# Antibody Fv variants against an Enterobacterales repressor

The target is a repressor from Enterobacterales: MNMSEKIRAIRKAEGLTQVKFCEISGLALSTLKNYEGGHAEPGLQAILQLTKSQRFEKYTLWLMTDKTAPESGQIAPGCAHSGQGSKDSGLSERNVG

The starting Fv, with heavy (HC) and light (LC) chains each numbered sequentially: VH: QVQLVQSGAEVKKPGASVKVSCKASGYTFTNYYIHWVRQAPGQGLEWMGRIYTGLGIKKYAPRLQDRVTMTRDTSTSTVYMELSSLRSEDTAVYYCARDDGTIISPAYWGQGTTVTVSS VL: DVVMTQSPLSLPVTLGQPASISCKSSQSVVDSVGFTFLNWFQQRPGQSPRRLIYEPSNRDSGVPDRFSGSGSGTDFTLKISRVEAEDVGVYYCMQSRHTPFTFGQGTRLEIK

Co-folded model of the target and the binder:
């Protein structure tokens, strides 16, 4: 899965505009605009900044591995599709956080 | 209230250029993309490109990229679209439109600017 | 470029009856995480376009609930459950997954 699209999925699942997402995560708005507009790909520092945020740390495992561990509080966004390990339904398992 | 107010109608000869302005109000100008979309008489809609007004980063439709330039002036909250080497098929209504800060899709539209290219 | 094909191109409808407009894309408009980048616009006579629906089923603010969108992958539908006189105009689908963004040819809805 594309990392820029994963970041957008997290933002959408939290019900946030780009501006509000940046206020919470500390990413610059221009940086997020570049990611979601397809002008740049997120680097490690941007990923660490996102996953260090208390609000978004619950997505860390999925962001890095496409996997979840709901019993440990690690979930996917509500709109995301899990890659490997998906059930026969054709939709990824998800948790409401 | 989000408003996009465009400059008035233009009549041009083939080979000339046109520059259409789109003045934004009612929101933080630098936080959004502005799209340009045109509509030839009796025809459908054609996306021309977009500009992120915060940094002036642009994406143009490949068919037009050699002739179109999009710029902005943050001090006047105004976006410009310039189309050069005009041809009769460039006769159209030109719209600016802002996204909604959630998805990159034209949500709030200006009133349109008629550009007529005739010999 | 992604080609968006609408059908029908002309849609005469009796007031109060349902209307349905099809839109097909030449390639998938779904991103790698499952979002579908399909939009519907209405253009009333003499007016600018207005976005009705995005991500193909979410209505914009102020859009009546008689409008609904559905579909996935490459096949999409706009439905009007009961057509009203104010619904006269041209309806466009647009994909916003791939640049350039591309519109369908438009469907002219008229009251017969």
């Amino acid at each position: 899965m594309n990392m820029s699209e994963k970041i957008r999925a997290i933002r959408k699942a939290e019900g946030l505009t780009q501006v509000k997402f940046c206020e919470i995560s500390g990413l610059a708005l221009s940086t997020l605009k570049n990611y979601e507009g397809g002008h740049a790909e997120p680097g490690l520092q941007a990923i660490l900044q996102l996953t260090k945020s208390q609000r978004f740390e619950k997505y860390t495992l999925w962001l890095m591995t496409d996997k979840t561990a709901p019993e440990s509080g690690q979930i996917a966004p509500g709109c995301a599709h899990s890659g490997q390990g998906s059930k026969d339904s054709g939709l990824s398992e998800r948790n409401v956080g | 209230q989000v408003q996009l107010v465009q400059s008035g109608a233009e009549v041009k000869k083939p080979g000339a250029s046109v520059k259409v302005s789109c003045k934004a109000s009612g929101y933080t100008f630098t936080n959004y993309y502005i799209h340009w979309v045109r509509q030839a008489p009796g025809q459908g809609l054609e996306w021309m490109g977009r500009i992120y007004t915060g940094l002036g980063i642009k994406k143009y439709a490949p068919r037009l990229q050699d002739r179109v330039t999009m710029t902005r002036d943050t001090s006047t909250s105004t976006v410009y679209m310039e189309l050069s080497s005009l041809r009769s098929e460039d006769t159209a209504v030109y719209y600016c439109a802002r996204d909604d800060g959630t998805i990159i899709s034209p949500a709030y539209w200006g009133q349109g600017t008629t550009v007529t290219v005739s010999s | 470029d992604v080609v968006m094909t609408q059908s029908p191109l002309s849609l005469p409808v009796t007031l109060g009856q349902p209307a349905s407009i099809s839109c097909k894309s030449s390639q998938s408009v779904v991103d790698s995480v499952g979002f579908t980048f399909l939009n519907w616009f209405q253009q009333r006579p003499g007016q600018s376009p207005r976005r009705l629906i995005y991500e193909p089923s979410n209505r914009d603010s102020g859009v009546p609930d008689r409008f609904s969108g559905s579909g996935s992958g490459t096949d999409f539908t706009l439905k009007i459950s009961r057509v009203e006189a104010e619904d006269v105009g041209v309806y466009y689908c647009m994909q916003s997954r791939h640049t350039p963004f591309t519109f369908g040819q438009g469907t002219r809805l008229e009251i017969k």

All structures and binding outcomes here are computed predictions, not measurements.

## Candidate 1: HC N31Q

HC N31Q makes predicted binding essentially no different. In the template, meaning the best design so far, this CDR-H1 asparagine rests against target V19 and L29, and its backbone hydrogen bonds to target K33. Glutamine keeps all of that. The site seems to have room for an extra methylene without rewarding it, so the starting design stays the template.

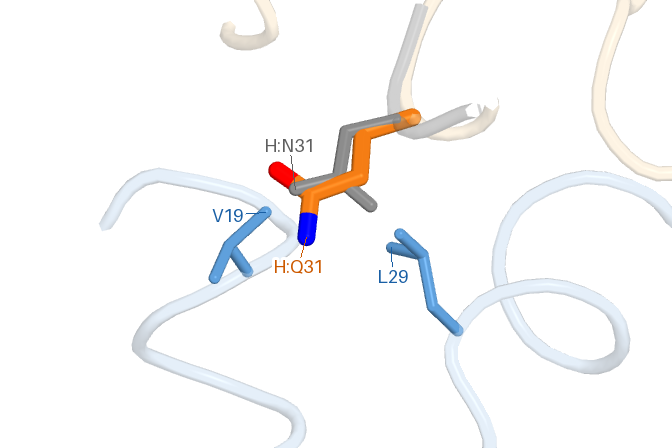
HC N31Q beside target V19 and L29, with the old side chain in gray, the new one in orange and target residues in blue. The close-ups each come from a single predicted structure, whose polar contacts are dashed; some don't hold up in repeat predictions, and the text doesn't count them.

## Candidate 2: HC Y52F

Per the predictions, HC Y52F appears to compromise binding severely. The CDR-H2 tyrosine lies against target S30 and K33, whereas the phenylalanine variant cannot be placed reliably on the target. Only the hydroxyl is removed, but it has no modelled hydrogen bond to the target, so the contacts don't explain a loss this large. HC Y52 stays.

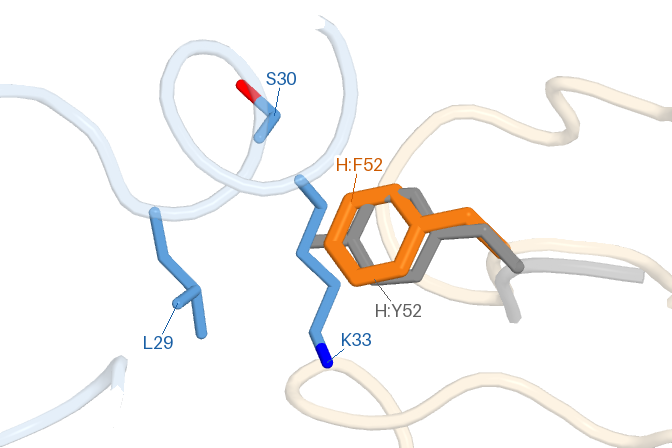
HC Y52F with target L29, S30 and K33.

## Candidate 3: HC G101D

After HC G101D, the binder is expected to hold the target far more loosely than the template does. This CDR-H3 glycine forms a backbone-to-backbone hydrogen bond with target Q18, and with aspartate no dependable binding geometry emerges. Such a bond needs the two main chains close together. A charged side chain may crowd that approach or disfavor a loop shape that glycine allows. The mutation is dropped.

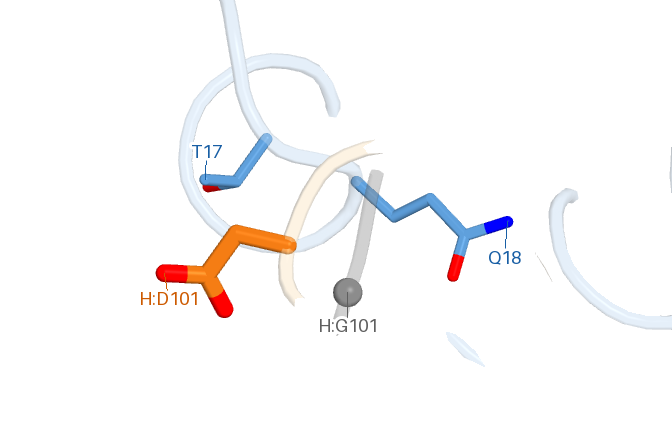
HC G101D, superimposed on the template's pose, near target T17 and Q18.

## Candidate 4: HC Y32I

Basically, HC Y32I pushes predicted binding sharply downward. The CDR-H1 tyrosine only grazes target K33, yet the isoleucine variant has no convincing bound position. So faint a contact hardly accounts for the drop. The ring may instead support the loop that presents HC N31 and Y33, a job that a β-branched side chain could do poorly. The template is unchanged.

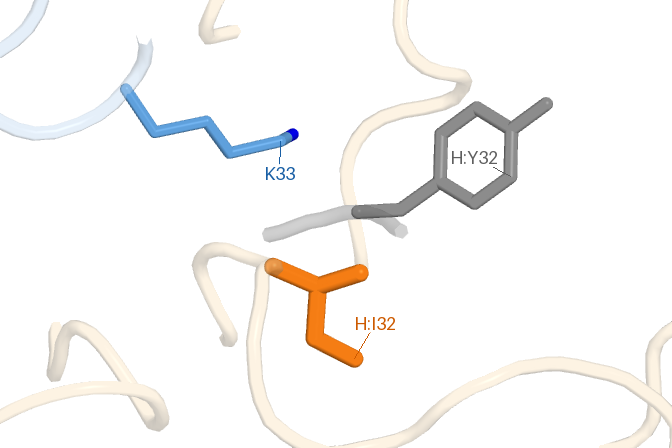
HC Y32I next to target K33.

## Candidate 5: HC K58T and LC P56L

In silico, HC K58T together with LC P56L should raise affinity for the target. HC position 58, in CDR-H2, just brushes target H39 as either lysine or threonine. LC position 56, in CDR-L2, makes no lasting target contact before or after.

The contacts therefore leave the gain unexplained. Removing a positive charge or releasing a proline's backbone constraint could help, but neither mutation is tested alone, so the credit belongs to the pair. Both go into the new template.

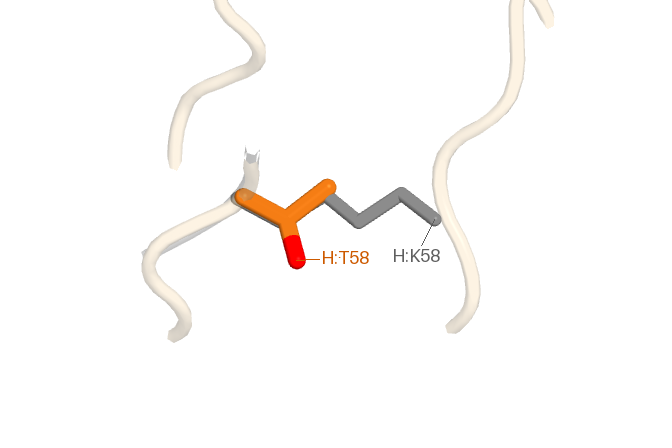
HC K58T, with no target residue near enough to be drawn.

## Candidate 6: HC Y33Q

With HC Y33Q, the modelled association with the target seems to deteriorate badly. This CDR-H1 tyrosine both leans on target K33 and hydrogen bonds to its backbone. Glutamine gives no trustworthy complex. It can still form hydrogen bonds, but it lacks the broad, rigid face that suits the hydrocarbon stretch of a lysine, which is plausibly the problem. The tyrosine is kept.

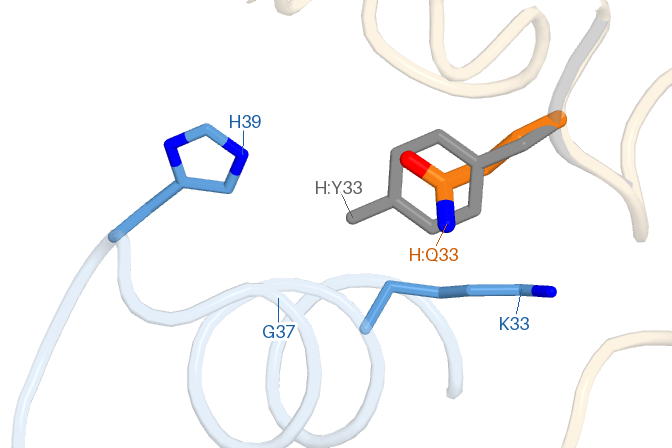
HC Y33Q, overlaid on the template's pose, with target K33, G37 and H39.

## Candidate 7: HC L55D

HC L55D makes predicted binding much stronger. The CDR-H2 leucine sits against target S30, while aspartate only skims target S30 and N34. The binder also shifts on the target, and HC I104 picks up a contact with target E36.

Serine and asparagine both offer hydrogen bond donors, so a small carboxylate probably suits this polar patch better than a hydrophobic leucine. Because the pose moves, some of the benefit may arise elsewhere. HC D55 joins the template.

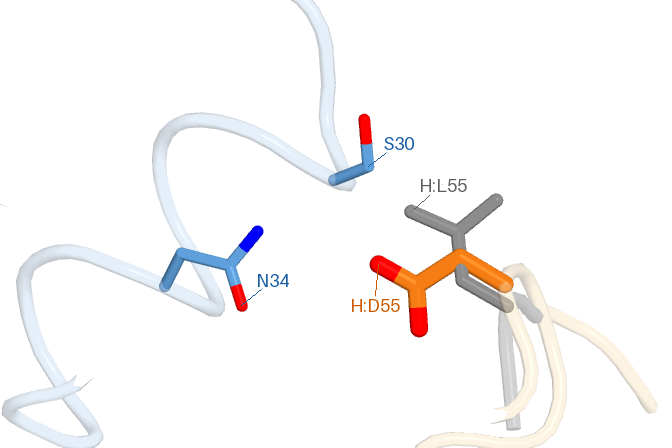
HC L55D alongside target S30 and N34.

## Candidate 8: HC R50K and LC N58H

Per the calculations, HC R50K plus LC N58H appears to compromise binding. In the current template, HC R50 in CDR-H2 hydrogen bonds to target H39 and to the backbone of target G37. Lysine keeps only the bond to H39, and HC I104 loses its contact with target E36. LC position 58, in CDR-L2, has no persistent target contact with either residue.

Arginine's forked guanidinium can bridge neighboring partners more readily than lysine's single amine. That makes HC R50K the likelier cause, though the pairing prevents a firm assignment. Neither mutation is carried forward.

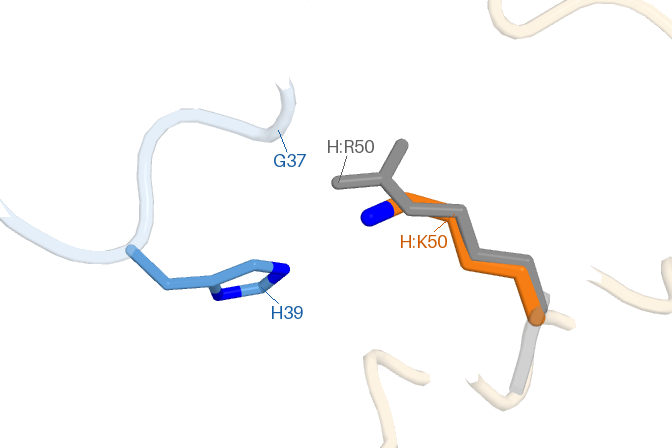
HC R50K with target G37 and H39.

## Candidate 9: HC Y52K

After HC Y52K, the binder is predicted to grip the target much more loosely than the template does. Tyrosine's packing against target S30 and K33 gives way to a complex with no well-defined arrangement. Lysine removes the ring and would put a flexible, positive side chain near target K33, so poorer packing and charge repulsion are both reasonable suspects. The template stands.

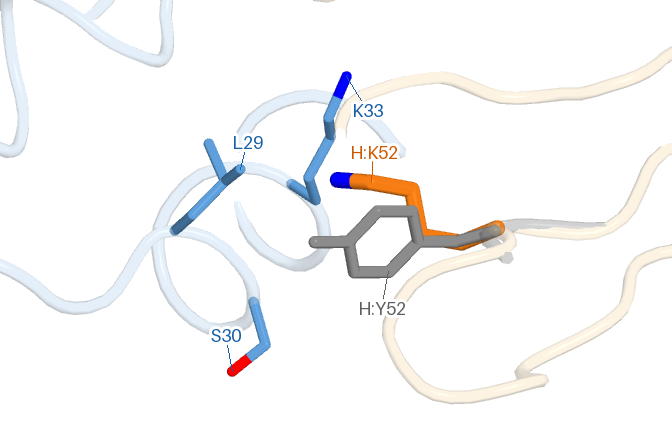
HC Y52K, mapped onto the template's pose, near target L29, S30 and K33.

## Candidate 10: LC S32Q

Basically, LC S32Q pushes computed binding downward. This CDR-L1 serine nestles against target M1, hydrogen bonds to the backbone of target N2, and bonds to target E5 through both its side chain and its backbone. Glutamine still contacts M1 and bonds to that residue's backbone, but gives up the bonds to N2 and E5.

The pose also moves. LC D31 meets target M1 and leaves the like charge of target E5, and LC F35 reaches target A13. Meanwhile HC R50 loses its bond to target H39, and HC I104 comes off target E36. The longer side chain apparently disrupts a compact polar network, and the new contacts don't compensate. Serine stays.

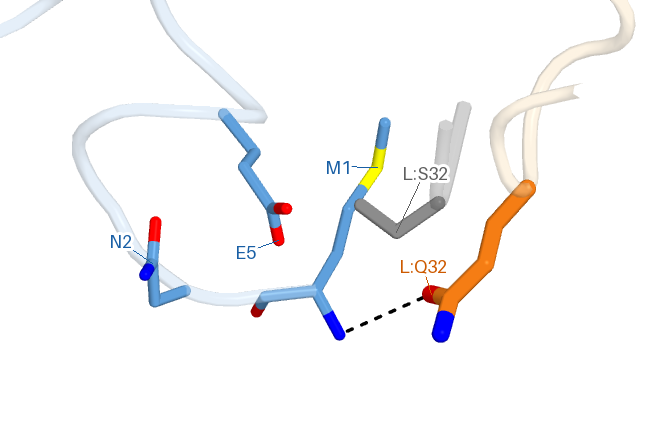
LC S32Q beside target M1, N2 and E5.

## Candidate 11: HC Y52L and LC T36S

In silico, HC Y52L with LC T36S should lower affinity for the target. Leucine still packs against target S30 and K33, although the binder repositions and HC T102 gains a backbone hydrogen bond to target R8. In CDR-L1, LC T36 has a glancing contact with target N95 that serine doesn't maintain.

Either mutation could be responsible, and both are discarded. Notice that this candidate keeps a defined pose where HC Y52F, on an earlier template, does not. Resemblance to tyrosine is evidently a poor guide at this position.

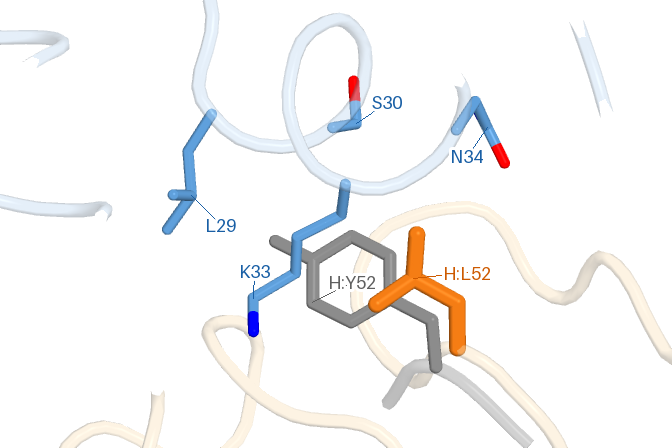
HC Y52L with target L29, S30, K33 and N34.

## Candidate 12: LC N58L

With LC N58L, the predicted association seems to hold. The CDR-L2 asparagine has no stable partner on the target, and leucine makes only marginal contact with K87 in the target's C-terminal tail. The position looks too peripheral for added hydrophobic surface to pay off, so the template keeps LC N58.

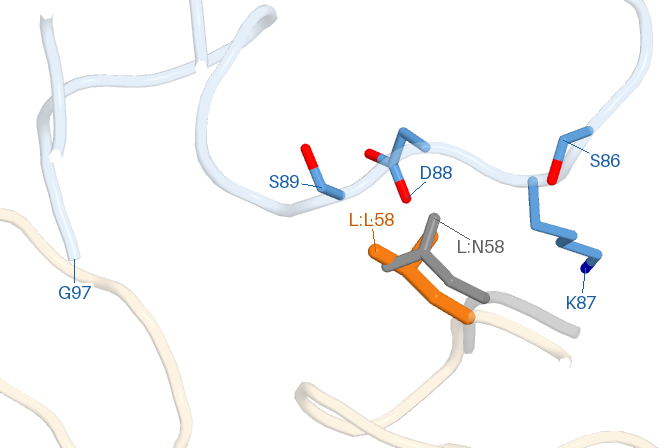
LC N58L near target S86, K87, D88, S89 and G97.

## Candidate 13: LC D31L

LC D31L makes predicted binding far weaker. This CDR-L1 aspartate presses against target E5, putting two negative charges close together. Leucine would remove that repulsion, yet the variant finds no reliable docking position.

The target contacts don't explain this. Perhaps the aspartate shapes the loop carrying LC S32 and V33, or benefits from the positive charge of nearby target R8. An apparent charge clash isn't enough reason to replace a residue, and LC D31 remains.

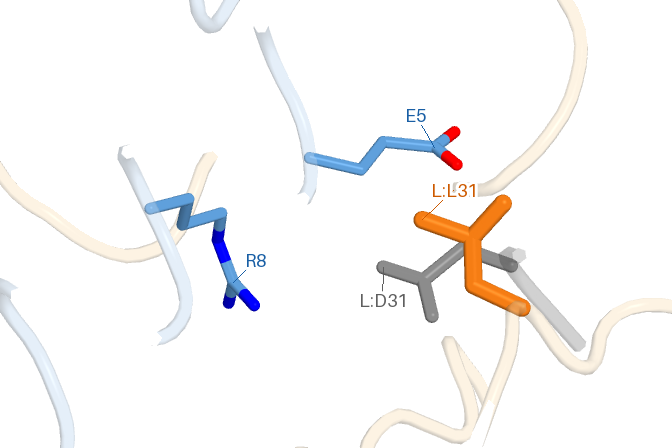
LC D31L, superimposed on the template's pose, with target E5 and R8.

## Candidate 14: HC Y33F

Per the modelling, HC Y33F appears to be neutral. Phenylalanine loses the hydrogen bond to the backbone of target K33 but still lies against that residue. Set beside the large loss with glutamine, this suggests that the ring does most of the work at this CDR-H1 position and the hydroxyl is dispensable. With nothing gained, the template retains tyrosine.

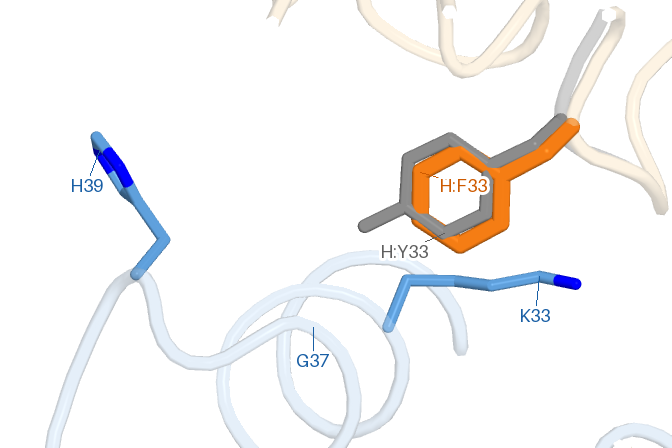
HC Y33F next to target K33, G37 and H39.

## Candidate 15: HC I103V

After HC I103V, the binder is expected to hold the target more tightly than the template does. Isoleucine and valine both make only light contact with target R8 and K12 from this CDR-H3 position. The differences are nearby: HC D99 gains a salt bridge to target K33, while HC I104 loses its packing with target E36.

Valine keeps the β-branch with one carbon fewer, which may let the loop settle where the charge pair can form. The mutation is carried forward.

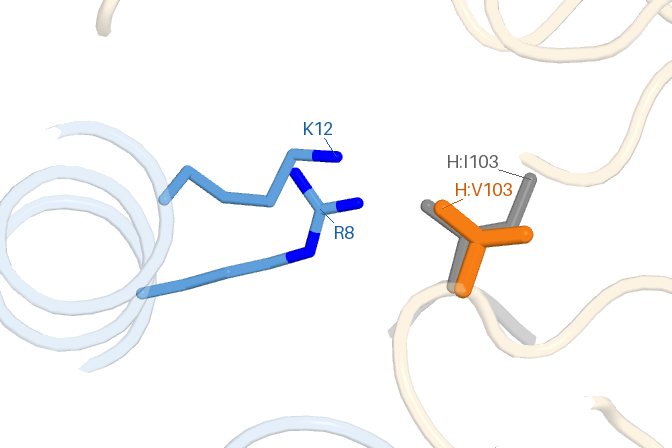
HC I103V with target R8 and K12.

## The final design

Candidate 15 is the best overall, combining HC L55D, K58T and I103V with LC P56L. It is predicted to bind far better than the starting Fv, and its interface is modelled with confidence. In this complex, HC D55 hydrogen bonds to target N34.

The final sequences: VH: QVQLVQSGAEVKKPGASVKVSCKASGYTFTNYYIHWVRQAPGQGLEWMGRIYTGDGITKYAPRLQDRVTMTRDTSTSTVYMELSSLRSEDTAVYYCARDDGTVISPAYWGQGTTVTVSS VL: DVVMTQSPLSLPVTLGQPASISCKSSQSVVDSVGFTFLNWFQQRPGQSPRRLIYELSNRDSGVPDRFSGSGSGTDFTLKISRVEAEDVGVYYCMQSRHTPFTFGQGTRLEIK

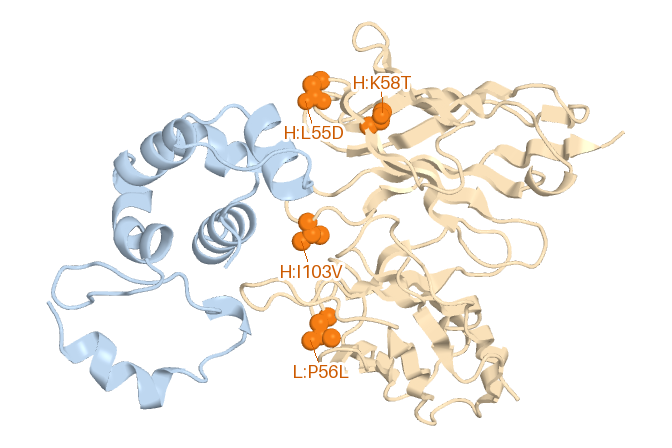
The whole final complex, with the target in pale blue, the binder in pale orange and side chains that differ from the start as orange spheres.

## What this target wants from a binder

Around target S30, K33 and N34, the predictions favor aromatic packing flanked by acidic residues. That means tyrosine at HC 52, tyrosine or phenylalanine at HC 33, and aspartate at HC 55, with HC D99 pairing with K33. HC 31 accepts asparagine or glutamine. Arginine looks preferable at HC 50, where it spans target G37 and H39. In CDR-H3, the favored choices are glycine at HC 101, for the backbone bond to target Q18, and valine at HC 103.

At the target's N-terminal end, the predictions favor the short polar side chains of LC D31 and S32. The final model also has hydrophobic packing from LC V33, F35 and F37, plus salt bridges from LC E55 to target R8 and K12 and from LC R97 to target E5, although those positions are never varied. HC T58 and LC L56 are supported only as a pair.

The predictions argue against enlarging HC G101 or LC S32, giving up the rings at HC 32 and 33, replacing HC Y52, or making LC D31 hydrophobic. Be careful with residues that hardly reach the target, too: HC 32 and HC 103 show that they can move predicted binding in either direction.